Side-chain swaps in a nanobody designed against a Shimia DUF5333 protein

The target is a DUF5333 domain-containing protein from unclassified Shimia, or possibly one domain of it.

Target sequence: MKRLISAALLGSIVLAGGAGGASAKPSLREVEEIYEPLYWALVAFEIADACDSLEGRKLKGATDGWALVRKARSLGYSNEEIRAFLDSDEEKARMRARGDAYFKHKGASHENPETFCALGRAEMERNSQIGVYLRAK

Starting nanobody, numbered sequentially along the chain: QVQLVESGGGLVQAGGSLRLSCAASGITDDIIFMGWYRQAPGKERELVAGIDSFRGKIYYADSVKGRFTISRDNAKNTVYLQMNSLKPEDTAVYYCAAVLNTSTDPFYWGQGTQVTVSS

A model of the two together, with the target as the first chain:
């Protein structure tokens, strides 16, 4: 089983949504300062879910998630645009596919959960944008 | 000015029940999240239960599922936590938390209410 971190992050890591218009305002998927931090946090929590010896920093995740919503609003995206992006099955699938490719590239596999633990510890050691959400149990 | 006021904490024997209330006042914007975190000595503050009105979801920590029920009275800007089948490990300070639809602060916190479950 693989699960994106949603139930443990109430108010939680919140994806930002967007709509393009005649002015070519980009989709939130293309807004790096929203999309990339969200992606890194979601990857971190997937690692924690797959690895019994690590846990995700849930309050940090929730705090940063709500801060990303505020940032998207400051960039001109409405709450409806943000909510639509977060609830979009297409965008969820794209983010899932990117995460799965990263795990495959790093040699992490659900058939061997310890590979996620090794990955998580490596990200923590280099203090990466993924690792900052992880801690040892 | 936004204020969150918790009530309903106290001392209870294991297996007992408590009902926490949190009333929000000074609200000038929509509340898009309201819920409960708890902190035991030496531990990080953890989410217990919350109502996410932004995405229309209700969340519970795994450790409280089936025992705790969160509910909200939107007319009163009040959230409740019904805590049944309490265990000594539920002992903590319980904090009300809210997120408003504003751009100024991710979380507003109450002062906390102590819940102590004796064996």
């Amino acid at each position: 089983m693989k699960r994106l971190i949603s139930a443990a992050l109430l108010g939680s890591i919140v994806l930002a949504g967007g709509a393009g218009g005649a002015s070519a305002k980009p989709s939130l998927r293309e807004v790096e300062e929203i999309y990339e931090p969200l992606y890194w946090a979601l990857v971190a929590f997937e690692i924690a879910d797959a690895c019994d010896s690590l846990e995700g920093r849930k309050l940090k995740g929730a705090t940063d998630g709500w801060a990303l919503v505020r940032k998207a609003r400051s960039l001109g995206y409405s709450n409806e645009e943000i909510r639509a992006f977060l609830d979009s099955d297409e965008e969820k699938a794209r983010m899932r596919a990117r995460g799965d490719a990263y795990f495959k590239h790093k040699g992490a596999s659900h058939e061997n959960p310890e590979t996620f633990c090794a990955l998580g510890r490596a990200e923590m050691e280099r203090n990466s944008q993924i690792g900052v959400y992880l801690r040892a149990k | 000015q936004v204020q969150l006021v918790e009530s309903g904490g106290g001392l209870v024997q294991a297996g007992g029940s408590l009902r926490l209330s949190c009333a929000a006042s000074g609200i000038t914007d929509d509340i898009i999240f309201m819920g409960w975190y708890r902190q035991a000595p030496g531990k990080e503050r953890e989410l217990v239960a919350g109502i996410d009105s932004f995405r229309g979801k209700i969340y519970y920590a795994d450790s409280v599922k089936g025992r705790f029920t969160i509910s909200r009275d939107n007319a009163k800007n009040t959230v409740y936590l019904q805590m049944n089948s309490l265990k000594p490990e539920d002992t903590a300070v319980y904090y009300c938390a809210a997120v408003l639809n504003t751009s100024t602060d991710p979380f507003y916190w109450g002062q906390g209410t102590q819940v102590t479950v004796s064996s």

All structures and binding effects described here are inferred by computation rather than observed in experiments.

1. When Phe107Trp is introduced into the starting design, predicted binding declines sharply. The binder's Phe107, in CDR3, rests against Ala62, Thr63 and Trp66 on a target helix, whereas the variant cannot be placed reliably on the target. The larger indole ring may be hard to accommodate in this particular design, which remains the running best.

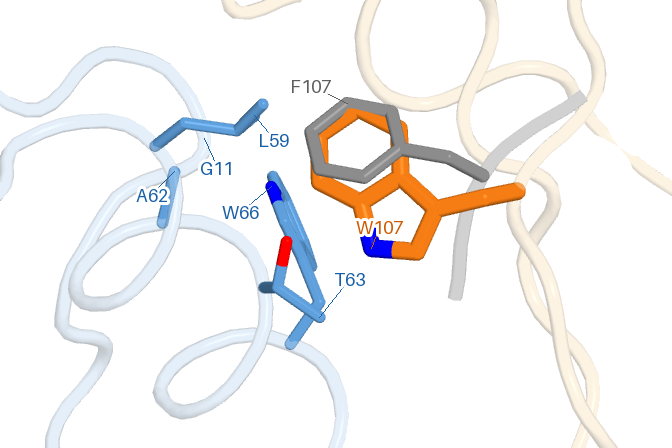
Phe107Trp is overlaid on the earlier pose, with the old side chain gray, the new one orange and target residues, including Ala62, Thr63 and Trp66, blue. Here and below, any dashes link polar atoms that lie close in one sampled model; only those that persist from model to model count as bonds in the text.

2. If Ile58Val is made, the binder is expected to bind far worse. Ile58, in CDR2, has no consistent contact with the target, yet removing a single methyl group leaves the binding mode uncertain. The contacts do not explain this, and isoleucine stays.

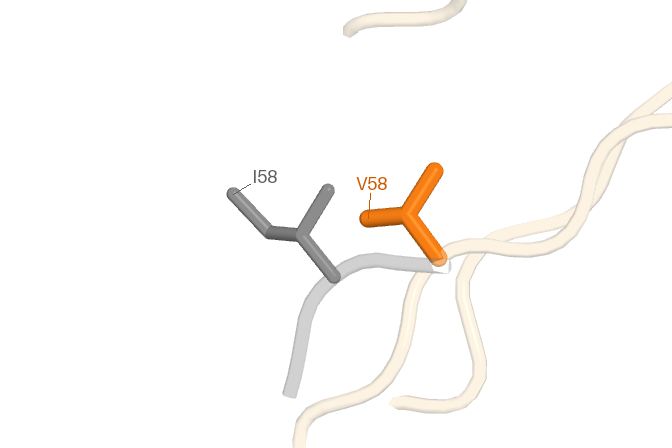
Ile58Val is shown with no target residue close enough to draw.

3. The candidate with Val99Ile is a much weaker predicted hit than the running best. Val99, in CDR3, lies against the target's Trp66, and with isoleucine no dependable complex emerges. Both side chains are hydrophobic and β-branched, so the added bulk is the likelier difficulty. The swap is dropped.

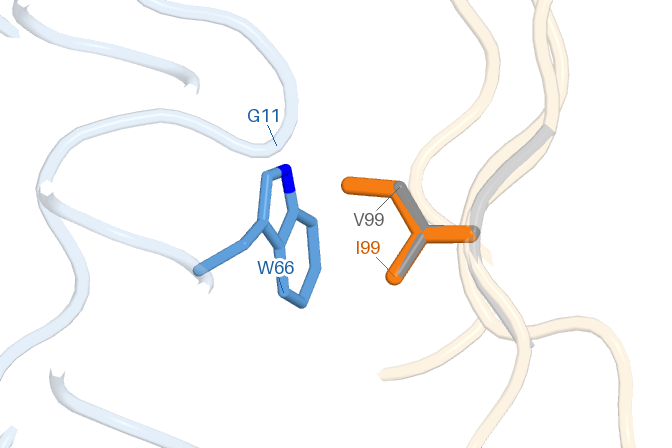
Val99Ile is overlaid on the earlier pose beside the target's Gly11 and Trp66.

4. It seems from the modelling that the Arg55Asn variant binds far less strongly than the running best. Arg55, in CDR2, forms a salt bridge with the target's Asp87, although it also lies near the like-charged Lys92. The variant has no well-defined position on the target. Short, neutral asparagine plausibly gives up the ion pair without offering enough surface in return, and it is not kept.

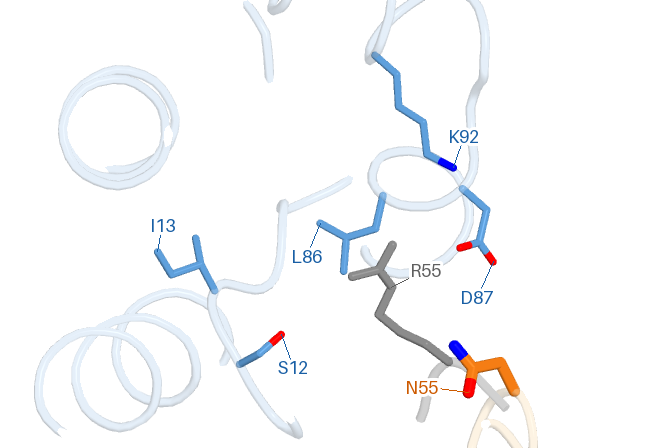
Arg55Asn is overlaid on the earlier pose near the target's Leu86, Asp87 and Lys92.

5. The Val99Leu swap greatly reduces predicted affinity. The model again fails to settle on a complex, so nothing reliably replaces valine's contact with the target's Trp66. Leucine and isoleucine branch differently but fare alike, which suggests little room for a larger side chain here. Valine is retained.

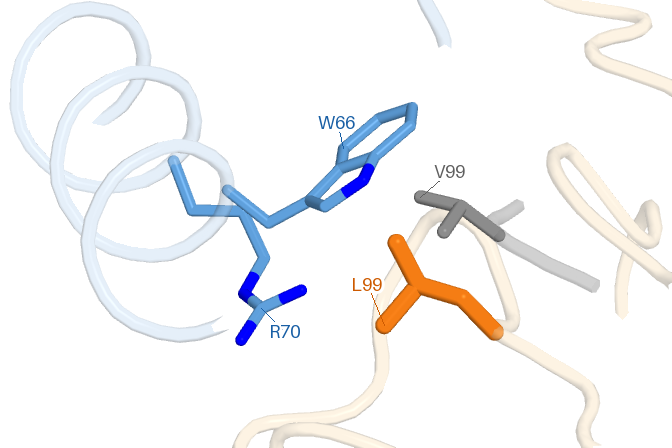
Val99Leu is shown with the target's Trp66 and Arg70.

6. When Ile32Asp is introduced into the running best, predicted binding improves. Ile32, in CDR1, touches the target's Trp66; aspartate preserves that contact and adds a salt bridge to Arg73. A small polar residue appears to suit this spot, where an aromatic surface meets a basic one, although the ion pair need not account for the whole gain. This candidate becomes the running best.

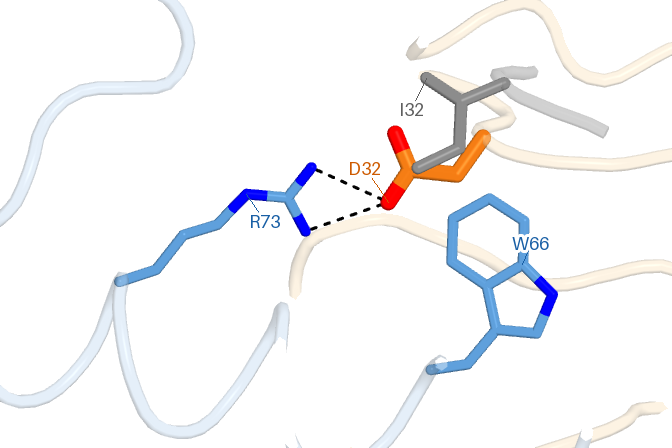
Ile32Asp is shown with the target's Trp66 and Arg73.

7. If Phe33Leu is made, the binder is predicted to bind far worse. Phe33, in CDR1, also leans on the target's Trp66, and the leucine variant yields no trustworthy arrangement of the two proteins. Hydrophobicity alone seems insufficient, perhaps because a flat aromatic ring fits the indole better. Phenylalanine stays.

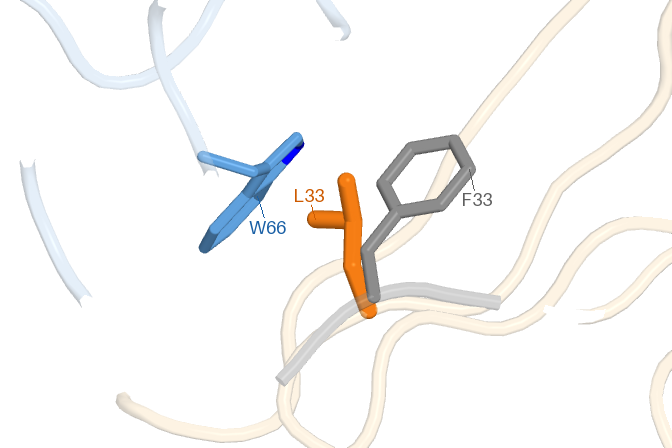
Phe33Leu is overlaid on the earlier pose beside the target's Trp66.

8. The candidate with Arg55Trp is a stronger predicted hit than the running best. Arg55 by now touches the target's Leu86 as well as pairing with Asp87. Tryptophan forfeits the salt bridge but spreads across Arg83, Leu86 and Asp87, and reaches Ala8 in a loop. Taken with the asparagine result, this suggests that the position needs a large side chain more than a positive charge. The swap is carried forward.

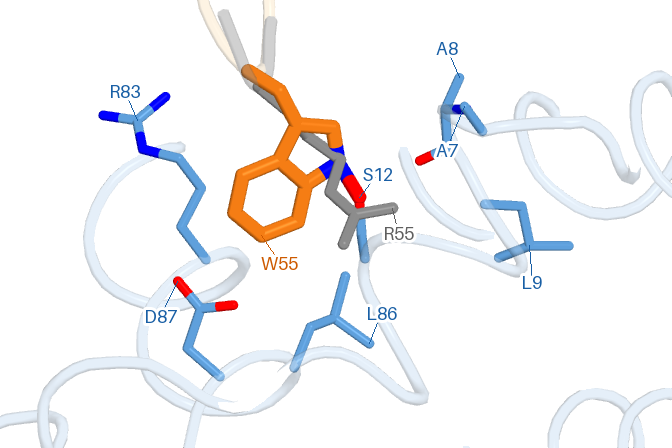
Arg55Trp is shown with target residues including Ala8, Arg83, Leu86 and Asp87.

9. It seems that Phe107Trp, now made alongside Asp32 and Trp55, leaves predicted binding about as strong as in the running best. Tryptophan keeps phenylalanine's contacts with the target's Ala62, Thr63 and Trp66, extends to Leu59 and forms a hydrogen bond with Thr63. These additions bring no clear benefit, so Phe107 stays. The contrast with candidate 1 indicates that tolerance of a swap can depend on the rest of the binder.

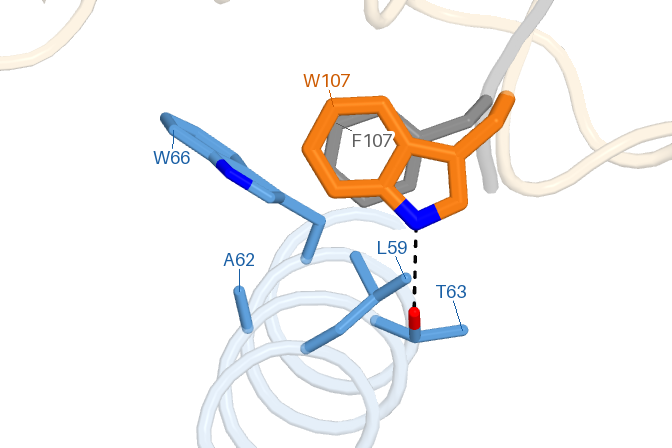
Phe107Trp is shown with the target's Leu59, Ala62, Thr63 and Trp66.

10. The Asp105Trp swap is essentially neutral for predicted affinity. At this CDR3 position, aspartate and tryptophan alike only graze the target's Arg70. The site is probably too peripheral for charge or bulk to matter much, and the running best is unchanged.

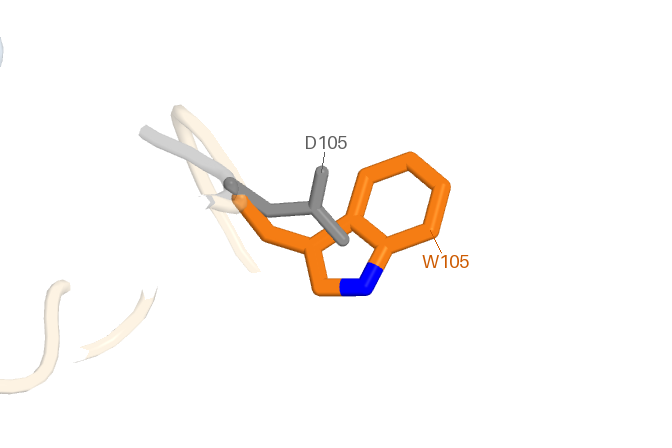
Asp105Trp is shown with no target residue within drawing range.

11. When Asp32Asn is introduced into the running best, predicted binding holds roughly steady. The neutral amide still touches the target's Trp66 but loses the salt bridge to Arg73. The binder also shifts, its Glu44 gaining a salt bridge to the target's Arg57 and its Asn101 a hydrogen bond to the target's Asn79. These may compensate, or small size and polarity may matter more than charge at position 32. Aspartate is kept.

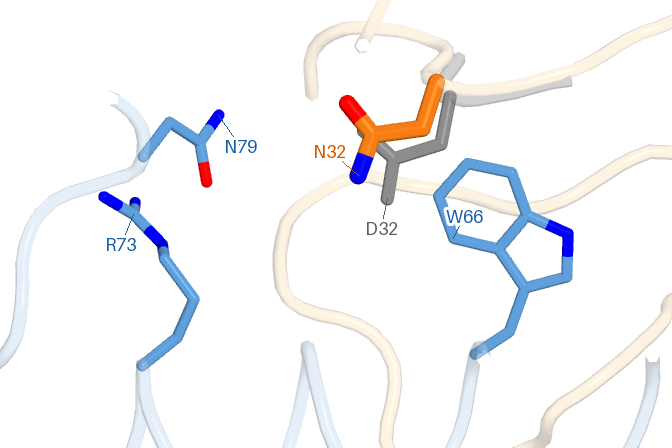
Asp32Asn is shown with the target's Trp66, Arg73 and Asn79.

12. If Phe107Gly is made, the binder is expected to bind worse. Without the ring, the contacts with the target's Ala62, Thr63 and Trp66 disappear, leaving only a glancing touch on Arg70. The binder moves, and its neighbouring Pro106 comes away from Thr63. The ring probably helps seat this stretch of CDR3 on the helix, and the swap is discarded.

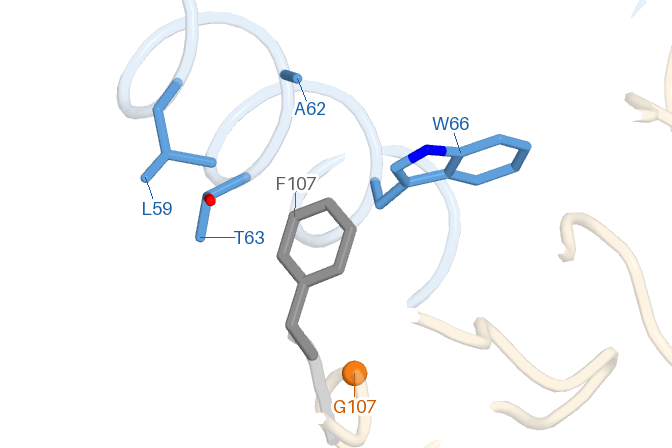
Phe107Gly is shown with the target's Leu59, Ala62, Thr63 and Trp66.

13. The candidate with Tyr59Arg is a stronger predicted hit than the running best. The binder's Tyr59, in CDR2, lies against the target's Ala7, whereas arginine merely brushes the target's Arg3. Trading packing for a faint contact between like charges would not ordinarily help, so the contacts leave the gain unexplained. This candidate becomes the running best.

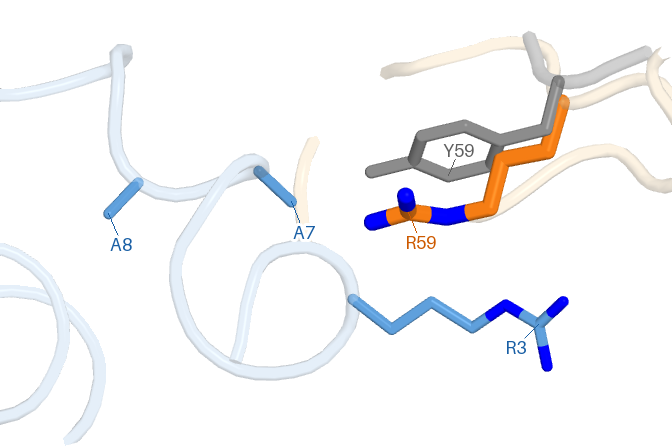
Tyr59Arg is shown with the target's Arg3, Ala7 and Ala8.

14. It seems from the modelling that the Phe54Glu variant binds far less strongly than the running best. Phe54, in CDR2, nestles among the target's Trp66, Val69, Asn79, Ile82 and Arg83, with a backbone hydrogen bond to Arg83. With glutamate, no credible binding mode is found. Burying a carboxylate in this largely nonpolar site is probably costly despite the nearby arginine, and Phe54 stays.

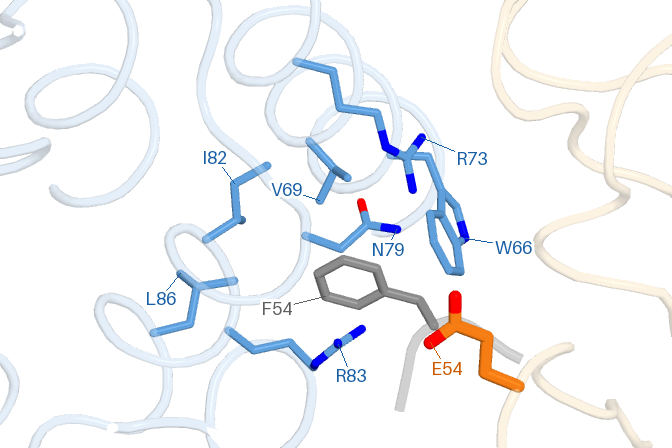
Phe54Glu is overlaid on the earlier pose among target residues including Trp66, Val69, Asn79, Ile82 and Arg83.

15. The Phe33Pro swap sharply reduces predicted affinity. The ring that meets the target's Trp66 is gone, and the binder's placement becomes uncertain. Proline may also strain the backbone, but the similar result with leucine points to loss of the aromatic side chain as a shared cause. The swap is not adopted.

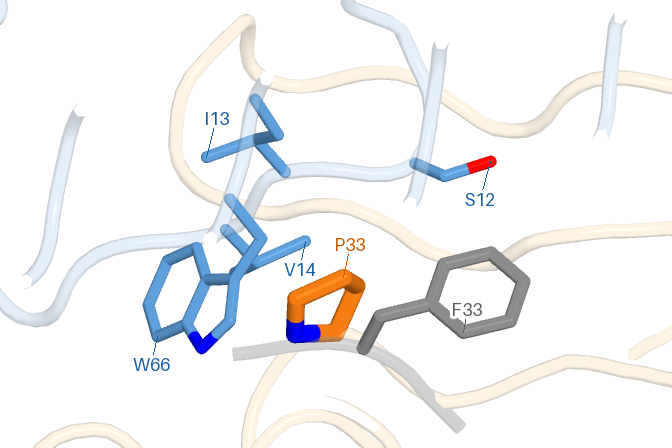
Phe33Pro is shown with the target's Ser12, Ile13, Val14 and Trp66.

16. When Phe107Ser is introduced into the running best, predicted binding declines steeply. Like glycine, serine loses the packing against the target's Ala62, Thr63 and Trp66 and scarcely reaches Arg70. A small side chain apparently cannot cover this face of the helix, although the contacts do not show why serine incurs the larger drop. Phenylalanine is retained.

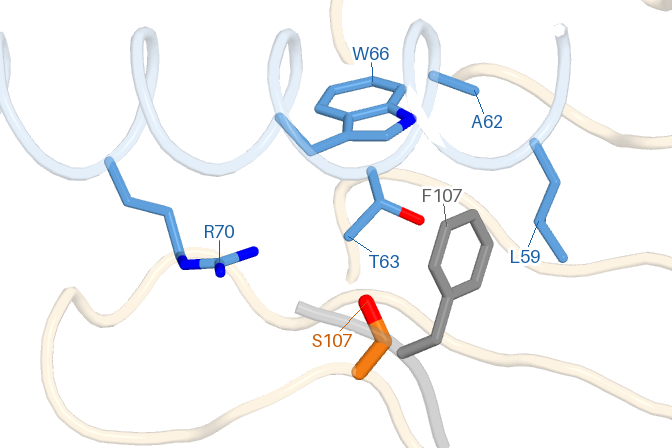
Phe107Ser is shown with the target's Leu59, Ala62, Thr63, Trp66 and Arg70.

17. If Thr104Asp is made, the binder is predicted to bind about equally well. Neither residue maintains contact with the target from this CDR3 position, so the new charge seems to have no partner. Elsewhere, the binder's Trp55 picks up a contact with the target's Gly11, without evident benefit. The running best stands.

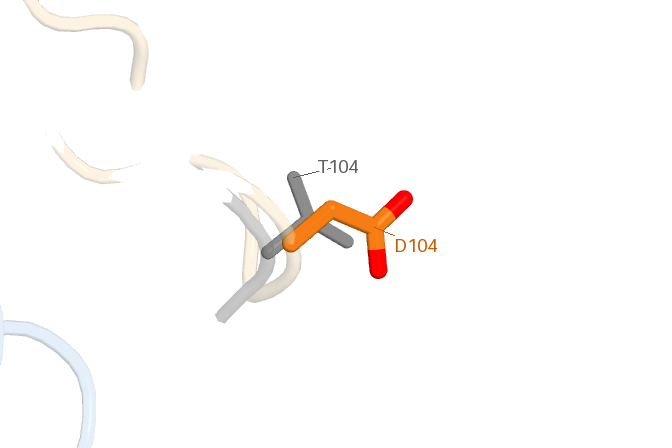
Thr104Asp is shown with no target residue near enough to appear.

The best design overall is candidate 13, which carries Ile32Asp/Arg55Trp/Tyr59Arg. It is predicted to bind far better than the starting nanobody, and its interface is modelled with confidence.

Final sequence: QVQLVESGGGLVQAGGSLRLSCAASGITDDIDFMGWYRQAPGKERELVAGIDSFWGKIRYADSVKGRFTISRDNAKNTVYLQMNSLKPEDTAVYYCAAVLNTSTDPFYWGQGTQVTVSS

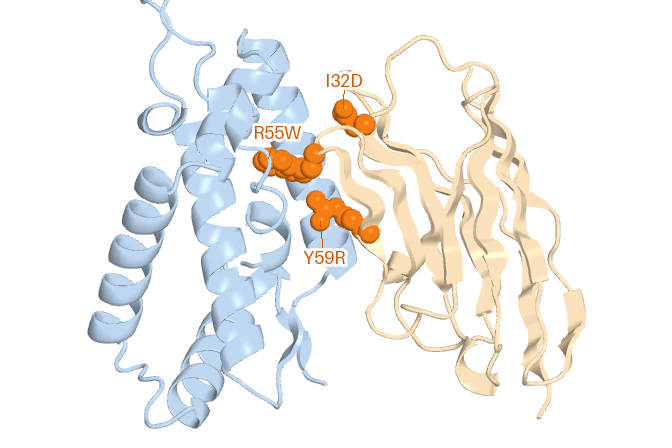
The whole final complex is shown with the target pale blue, the binder pale orange and the side chains that differ from the start as orange spheres.

The predictions favor a binder that surrounds the target's Trp66 and covers the helical surface on either side. The binder's Phe33, Phe54 and Phe107 all meet Trp66, and each appears to need an aromatic side chain, with phenylalanine unsurpassed among those tried. Val99 adjoins the same residue and is best left small. Position 55 favors a broad tryptophan ring over the target's Arg83, Leu86 and Asp87, while position 32 favors a small polar residue, either aspartate paired with Arg73 or, about equally, asparagine. Arginine is preferred to tyrosine at binder position 59, for reasons that remain unclear.

Further support comes from positions that are not varied here. The binder's framework residues Tyr37, Arg45 and Trp109 lie against the target's Leu59, and its Glu44 pairs with Arg57 and Arg135. The binder's Asp52 touches Trp66 and its Pro106 touches Thr63, while Asn101 and Thr102 make backbone hydrogen bonds with the target's Arg73 and Arg70, respectively.

The predictions argue against replacing the aromatic rings with small, aliphatic or charged residues, enlarging Val99, shortening position 55 to asparagine, or trimming Ile58 even though it lacks a steady contact. The swaps tried at the peripheral positions 104 and 105 are tolerated but offer no predicted gain.